# Tuning a minibinder against a Raf kinase inhibitor-like protein

The target was a YbhB/YbcL family Raf kinase inhibitor-like protein from Spirochaetota.

Target sequence: MLEAQPSSEELMTLTSPSFANGAYLPSTCAYEAENQSPILAWTEVPAGAASLALICEDIDPSDTLPWTHWLLWNIPPNETMLPSGVSAYEHFPNGMDQGYNDFLELGWGGPCPPLGLHQYSFVLYALDCCIQPASRTRADFLAALEGHVMATASLTGFYESENILVSYQRARRGQALQL

Starting minibinder, 94 residues: MTRREKALKKLKTLMAQMRQAIRNYGNDEELLSLLLQQWKEQAEDILEKFIELGGPESNIEMTEEFIEIAKIATDDGDYEKFIEEAKKFFKRNK

Predicted starting complex, target first:
Amino acid sequence: MLEAQPSSEELMTLTSPSFANGAYLPSTCAYEAENQSPILAWTEVPAGAASLALICEDIDPSDTLPWTHWLLWNIPPNETMLPSGVSAYEHFPNGMDQGYNDFLELGWGGPCPPLGLHQYSFVLYALDCCIQPASRTRADFLAALEGHVMATASLTGFYESENILVSYQRARRGQALQL
Amino acid sequence: MTRREKALKKLKTLMAQMRQAIRNYGNDEELLSLLLQQWKEQAEDILEKFIELGGPESNIEMTEEFIEIAKIATDDGDYEKFIEEAKKFFKRNK
Repeated sequence: MLEAQPSSEELMTLTSPSFANGAYLPSTCAYEAENQSPILAWTEVPAGAASLALICEDIDPSDTLPWTHWLLWNIPPNETMLPSGVSAYEHFPNGMDQGYNDFLELGWGGPCPPLGLHQYSFVLYALDCCIQPASRTRADFLAALEGHVMATASLTGFYESENILVSYQRARRGQALQL
Repeated sequence: MTRREKALKKLKTLMAQMRQAIRNYGNDEELLSLLLQQWKEQAEDILEKFIELGGPESNIEMTEEFIEIAKIATDDGDYEKFIEEAKKFFKRNK
């Protein structure tokens, strides 16, 4: 049948009760604040999914390499959410694992951008198997996903640095810099 | 969090911000120098706190190293050497 498509792939959604897609992340997520992972929820995981995986990274369009904030895999496929403030364990009783963020810590490491407004991308993957990355790094996480992804969903949050260098921005345009 | 833990978190924040700034603003030496001057001053405050708290010595040494690396840019103006030394610093403090 030409109209039949996997409806769950087209309908899998990732949301947060604490921020809308395209809105600012809660301040409790910030690295220097409470450094708590945000609450996340999802729906319409494809039938036959064996596990879920999640990555959060700061993706600046002008940047060649993202900053990894969170890596999770082997989330049970019947789970529908992650609570706020997921603990920084390597391995959880439900089978879920966490990896190293670019702060070189396990689990969630929140925003602390040096300057300006930064975009944080959450991507949820539905997988046809459990995975075992060779190490708890971004590279090995992505390698372990390859060939197993049944569906994806994404959610975007923003966070702005409190480091306001308005005088410097004016100096970049040839105006005198006063600090 | 303890005072020691707060100081360490501040240092890790500065290290992360420096890594992100090299990545995002490595070709803008004027901006990078202004950011590094701010971070150097904050790291000097952190260093005083670790000394007052009695260490640990590894945190004192890491903070001193951060400050010396920032000076390559802020004091010497040698941004190529700054980036090279910063990348080595991040590698050994993984």

Every structure and every verdict on binding here came from computation rather than measurement.

## 1. Asparagine 24 to histidine

Swapping asparagine 24 to histidine left the binder's predicted potency about level with the starting design, the initial reference. In the binder's first helix, Asn24 only grazed the target's Asp60, Asp63 and His118. Histidine settled against both aspartates, but that closer contact brought no clear benefit, so the reference kept Asn24.

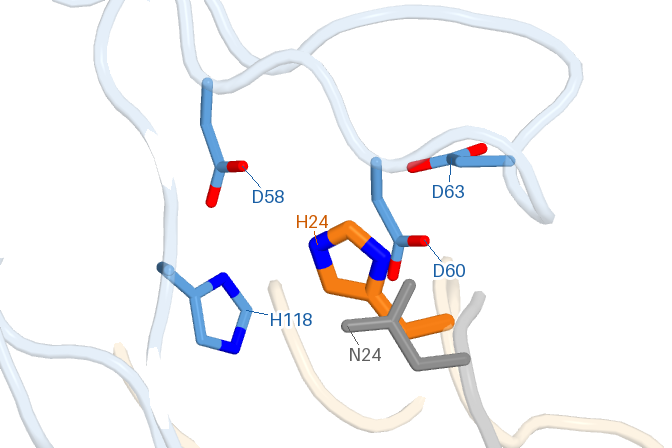
Asparagine 24 to histidine, with the old side chain in gray, the new one in orange, and target Asp58, Asp60, Asp63 and His118 in blue. Each close-up shows one of several predicted models, with close polar atoms joined by dashes; the description keeps to bonds found in a majority of the models.

## 2. Glutamine 17 to tryptophan

The candidate changing glutamine 17 to tryptophan was predicted to be affinity-reducing and was set aside. Gln17, in the first helix, hydrogen-bonded to the backbone of target Cys112 and lay against target Pro114. Tryptophan preserved both interactions and added packing against Cys112, while binder Thr13 gained a hydrogen bond to target Glu32. These contacts did not explain the decline, though the large ring may have been awkward to accommodate.

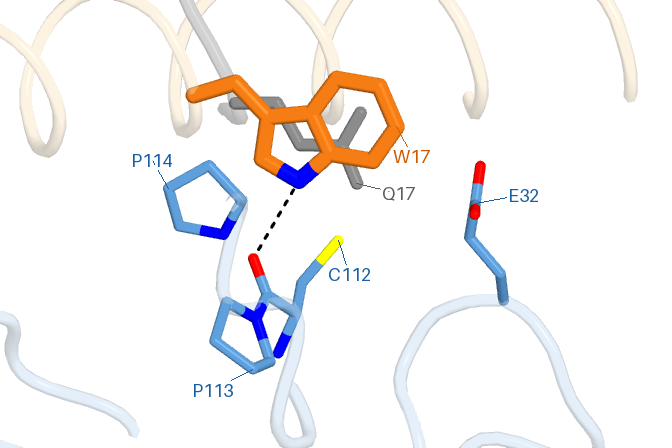
Glutamine 17 to tryptophan, beside target Glu32, Cys112, Pro113 and Pro114.

## 3. Threonine 2 to serine

With threonine 2 changed to serine, the binder was expected to bind much like the reference. Neither side chain made a lasting target contact from this loop at the start of the chain, so losing a methyl group probably mattered little. Thr2 stayed.

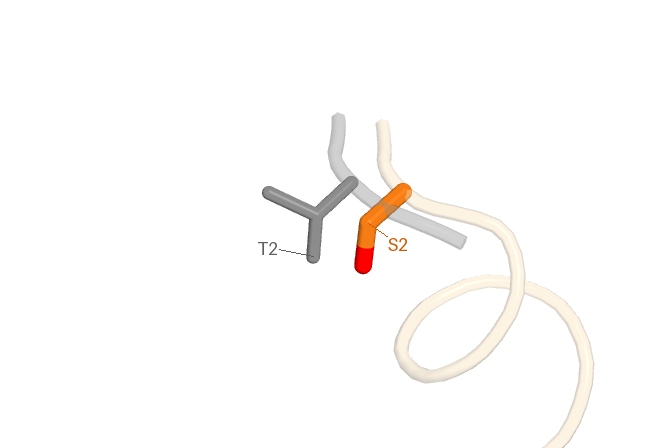
Threonine 2 to serine, with no target residue near enough to draw.

## 4. Leucine 34 to glutamate

Changing leucine 34 to glutamate made the binder neither more nor less potent in the prediction. Leu34, in the second helix, had no consistent target partner. Glutamate reached target Leu165 and hydrogen-bonded to target Ser167, but the cost of drawing a charged group out of water may have offset those gains. The swap was not kept.

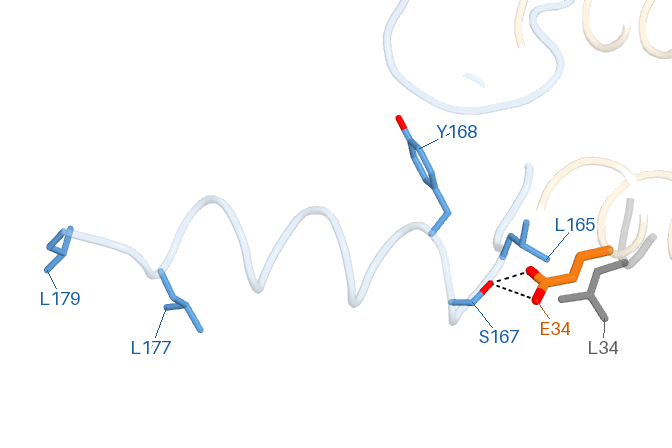
Leucine 34 to glutamate, near target Leu165, Ser167 and Tyr168.

## 5. Glutamine 38 to asparagine

The prediction classed glutamine 38 to asparagine as affinity-neutral. From the second helix, Gln38 hydrogen-bonded to target Asn163. Asparagine, one carbon shorter, lost the bond and merely brushed Asn163 and its neighbor Ile164, suggesting that the bond contributed little. The reference was unchanged.

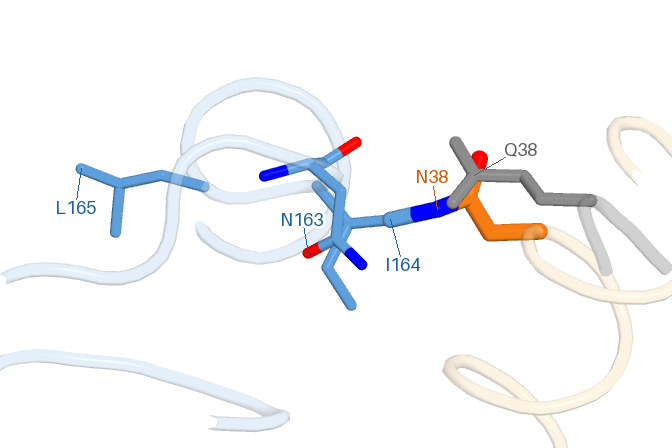
Glutamine 38 to asparagine, with target Asn163, Ile164 and Leu165.

## 6. Glutamine 17 to tyrosine

Carrying the glutamine 17 to tyrosine swap, the candidate was predicted to bind far more weakly than the reference. Tyrosine lay along target Cys112, Pro113 and Pro114 but gave up glutamine's hydrogen bond to the Cys112 backbone. Since tryptophan had kept that bond and still fallen behind, a poor fit for rigid rings seemed a likelier common cause. Gln17 remained.

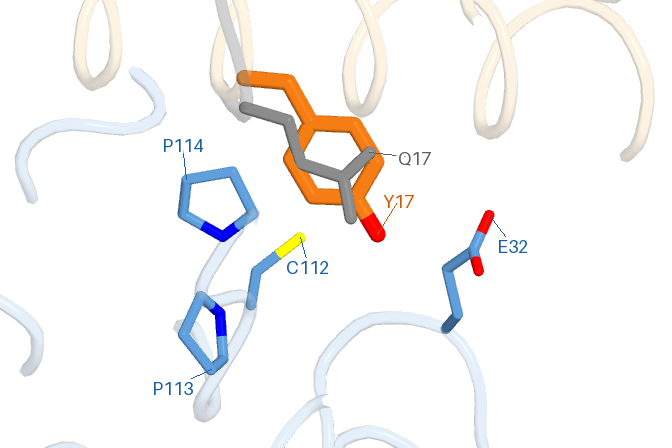
Glutamine 17 to tyrosine, beside target Glu32, Cys112, Pro113 and Pro114.

## 7. Glutamine 17 to isoleucine

Swapping glutamine 17 to isoleucine lowered the binder's predicted potency, and the candidate was dropped. Isoleucine touched target Cys112 and Pro114, but its hydrocarbon side chain could not hydrogen-bond. Elsewhere, binder Tyr25 gained contact with Pro114, while binder Lys10 lost its salt bridge to target Glu32. Together, the replacements at position 17 suggested that a slender, flexible, polar side chain suited this spot better than a branched or aromatic one.

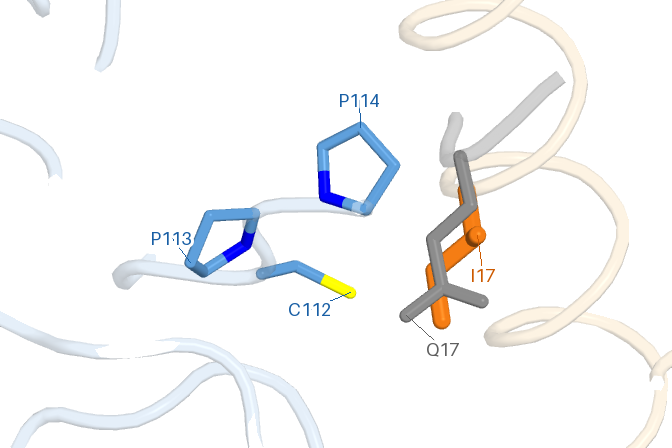
Glutamine 17 to isoleucine, with target Cys112, Pro113 and Pro114.

## 8. Asparagine 24 to tryptophan

Asparagine 24 to tryptophan was computed to be strongly affinity-enhancing, and this candidate became the reference. Where asparagine had hardly reached the target, tryptophan nestled against its Asp58, Trp67, Pro114 and His118. A broad indole ring pairs well with proline and aromatic side chains, and it probably filled a space that asparagine and the smaller histidine ring had left open.

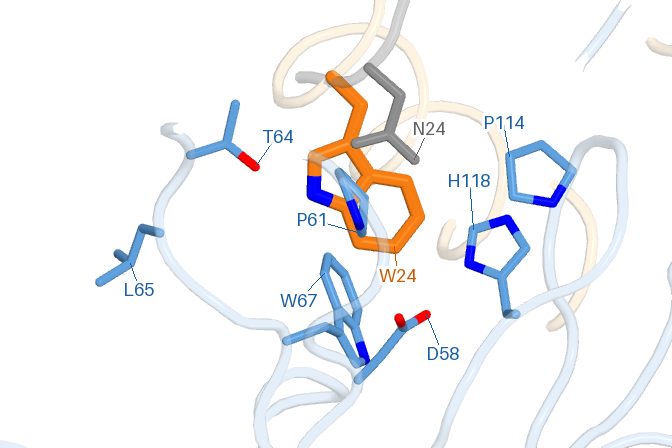
Asparagine 24 to tryptophan, among target Asp58, Leu65, Trp67, Pro114 and His118.

## 9. Threonine 13 to histidine

With threonine 13 changed to histidine, the candidate was modelled as a weaker binder than the new reference. Thr13, in the first helix, rested against target Glu32 and Cys112. Histidine kept both contacts and hydrogen-bonded to Glu32, while binder Gln20 gained a bond to the Cys112 backbone. However, binder Lys10 lost its salt bridge to Glu32, and binder Lys9 left target Tyr31 for the backbone of target Ala33. The larger side chain may have unsettled its neighbors, and Thr13 was retained.

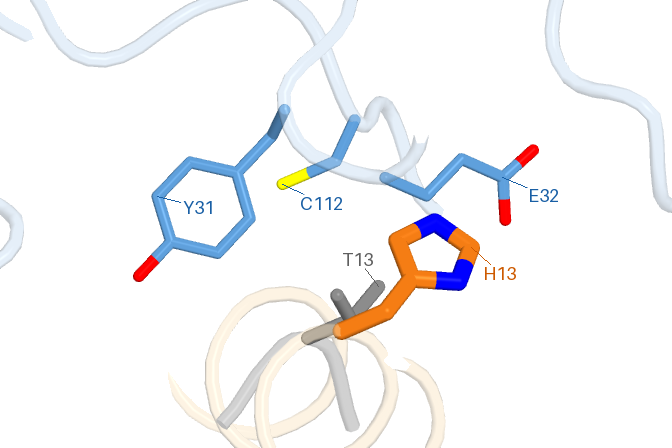
Threonine 13 to histidine, beside target Tyr31, Glu32 and Cys112.

## 10. Aspartate 75 to glutamate

Changing aspartate 75 to glutamate left predicted potency about where it was. This third-helix swap preserved the negative charge, and neither residue engaged the target in a sustained way. The reference kept Asp75.

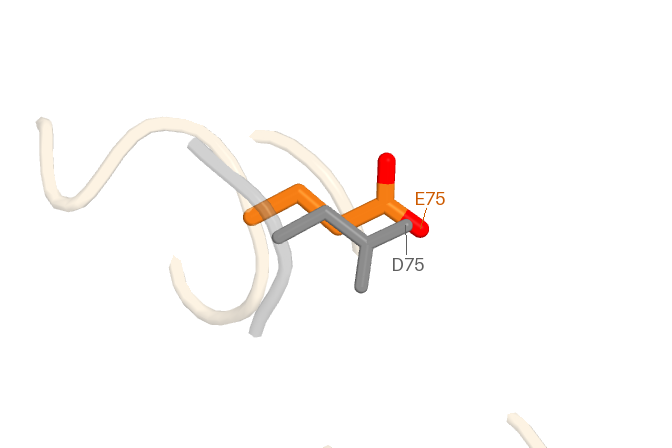
Aspartate 75 to glutamate, with no target residue close enough to show.

## 11. Tyrosine 25 to phenylalanine

Tyrosine 25 to phenylalanine came out as affinity-neutral in the prediction. Tyr25, in the loop after the first helix, leaned on target Pro114, whereas phenylalanine only skimmed it. Losing the hydroxyl and some packing appeared tolerable with an aromatic ring still in place. Tyr25 stayed.

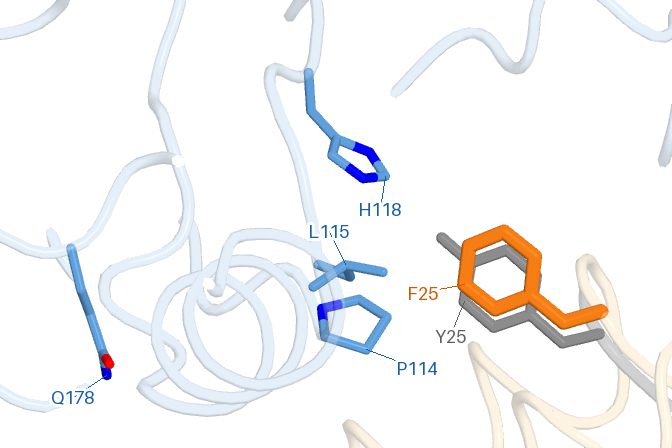
Tyrosine 25 to phenylalanine, near target Pro114, Leu115, His118 and Gln178.

## 12. Aspartate 28 to proline

Carrying the aspartate 28 to proline swap, the binder was expected to be far weaker than the reference and was discarded. Asp28, in the same loop, formed a salt bridge with target Arg170, while proline found no stable partner. The bridge from binder Lys10 to target Glu32 also disappeared, and new contacts from binder Gln20, Ala21 and Leu34 did not compensate. The lost charge, proline's constraint on the backbone, or both could have been responsible.

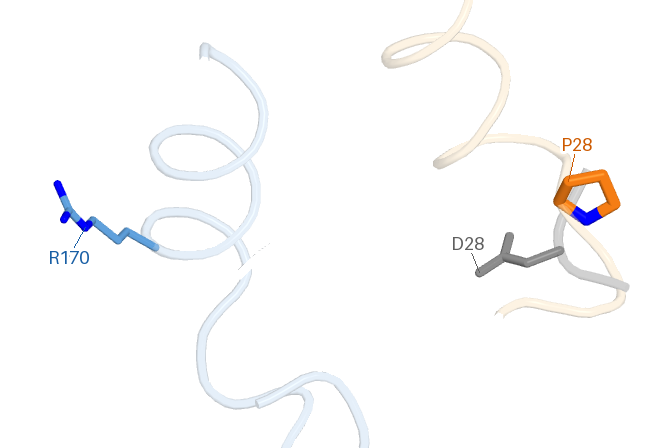
Aspartate 28 to proline, with target Arg170.

## 13. Phenylalanine 89 to leucine

Swapping phenylalanine 89 to leucine rendered the binder more potent in the prediction, and Leu89 joined Trp24 in the reference. Neither side chain at this fourth-helix position held a contact with the target, but the interface shifted elsewhere. Binder Lys12 gained a salt bridge to target Glu105, binder Lys87 met target Leu104, and the hydrogen bond to the target's Cys112 backbone passed from binder Gln17 to Gln20. The benefit was presumably indirect, perhaps through a change in how the binder's helices fitted together.

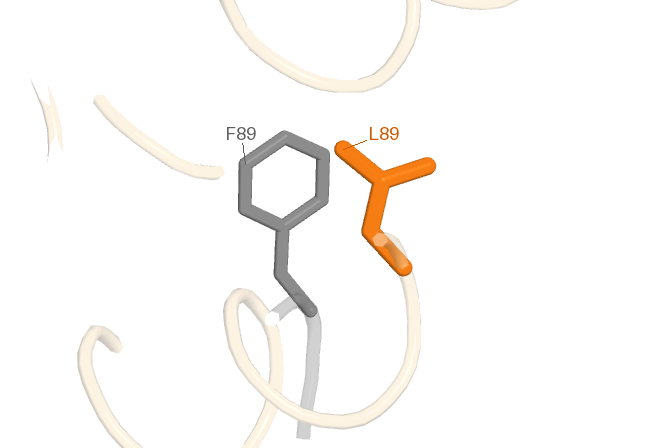
Phenylalanine 89 to leucine, with the old binder overlaid on the new pose and no target residue near enough to draw.

## 14. Glutamine 20 to asparagine

Glutamine 20 to asparagine was predicted to be sharply affinity-reducing, so Gln20 stayed. Both residues sat against target Trp67 and Pro114 from the first helix, but only glutamine bonded to the target's Cys112 backbone. Binder Arg23 and Trp24 also lost their hydrogen bonds to the backbones of target Pro66 and Leu65, respectively, and Trp24 came away from Trp67. Glutamine's extra reach seemed to support a whole cluster of interactions.

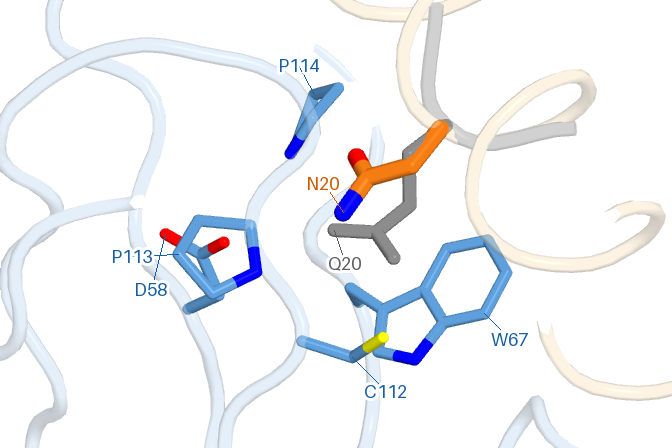
Glutamine 20 to asparagine, among target Asp58, Trp67, Cys112, Pro113 and Pro114.

## 15. Glutamate 64 to lysine

With glutamate 64 changed to lysine, the candidate was computed to bind more weakly than the reference and was not kept. Neither residue had a persistent target contact from the third helix, so the contacts offered no explanation. Reversing the charge might have disturbed the binder's own fold or its longer-range electrostatics.

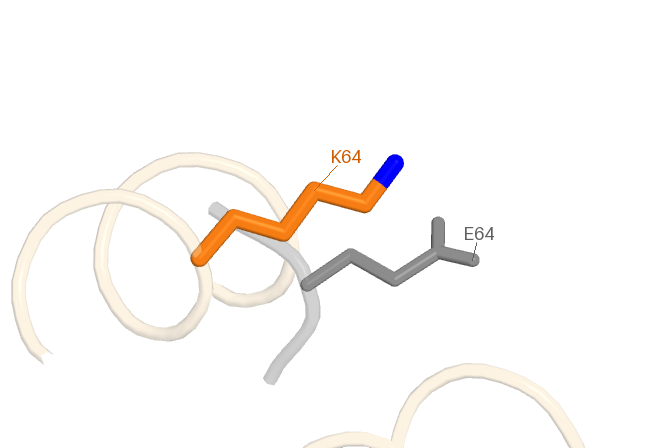
Glutamate 64 to lysine, with no target residue within drawing range.

## 16. Tyrosine 25 to lysine

Changing tyrosine 25 to lysine cut predicted potency steeply. The tyrosine had covered target Pro114 and Leu115, and lysine held on to neither. Binder Lys87 also left target Leu104, and the bond to target Cys112 reverted from binder Gln20 to Gln17, although binder Thr13 gained one to target Glu32. Given that phenylalanine had been tolerated, this nonpolar patch probably preferred a ring to a flexible, charged chain. The reference kept Tyr25.

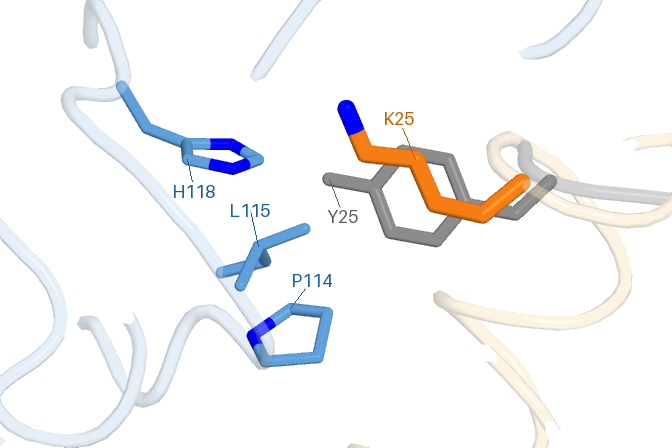
Tyrosine 25 to lysine, beside target Pro114, Leu115 and His118.

## 17. Leucine 34 to tyrosine

Carrying the leucine 34 to tyrosine swap, the candidate was predicted to bind about as well as the reference, which stood unchanged. Leu34 by now touched target Leu165, and tyrosine met target Tyr168 instead. Binder Gln17 gained a hydrogen bond to the backbone of target Pro113, while binder Gln38 lost its bond to target Asn163. As with glutamate earlier, position 34 appeared to accept different chemistry without rewarding it.

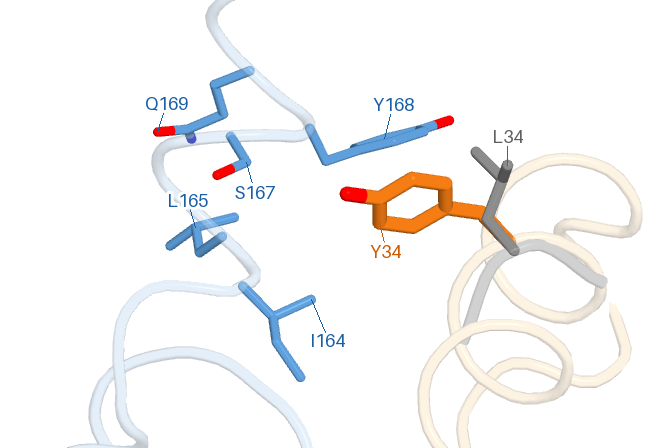
Leucine 34 to tyrosine, near target Leu165, Ser167, Tyr168 and Gln169.

## The final design

The best design carried two swaps, asparagine 24 to tryptophan and phenylalanine 89 to leucine. It was predicted to bind far better than the starting design, and its interface was modelled with confidence.

Final sequence: MTRREKALKKLKTLMAQMRQAIRWYGNDEELLSLLLQQWKEQAEDILEKFIELGGPESNIEMTEEFIEIAKIATDDGDYEKFIEEAKKLFKRNK

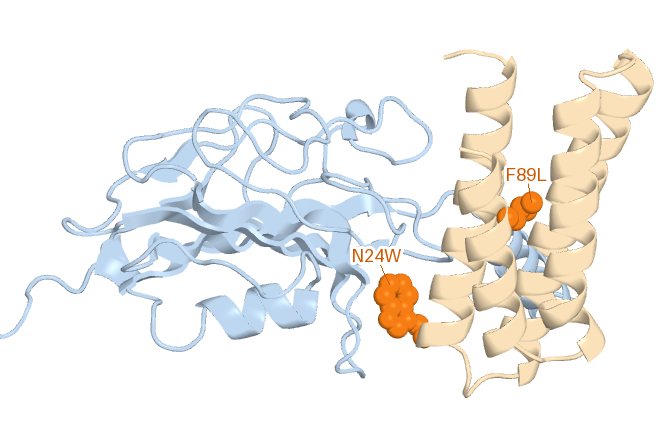
The whole final complex, with the target in pale blue, the binder in pale orange and the side chains that differ from the start as orange spheres.

## What this target wants from a binder

The predictions favored a first helix laid across the target's Trp67 and its Cys112 to Pro114 stretch. Binder position 24 did best with a large aromatic, tryptophan, reaching target Trp67, Pro114 and His118. Position 20 favored glutamine, long enough to bond to the target's backbone. Bulk did not help everywhere: glutamine beat aromatic and branched residues at 17, and threonine beat histidine at 13.

In the following loop, the predictions favored an aromatic ring at 25, beside target Pro114 and Leu115, and aspartate at 28, which had paired with target Arg170 in an earlier reference. Away from the interface, they preferred leucine to phenylalanine at 89 and glutamate to lysine at 64.

The final model also paired binder Lys10, Lys12 and Arg23 with target Glu32, Glu105 and Asp102, respectively, and set binder Ala16 and Arg19 against target Trp67, though no swap tested those positions. The swaps tried at binder positions 2, 34, 38 and 75 made little difference.

The changes most worth avoiding, by these predictions, were tyrosine at 17, the shorter asparagine at 20, lysine at 25 and proline at 28.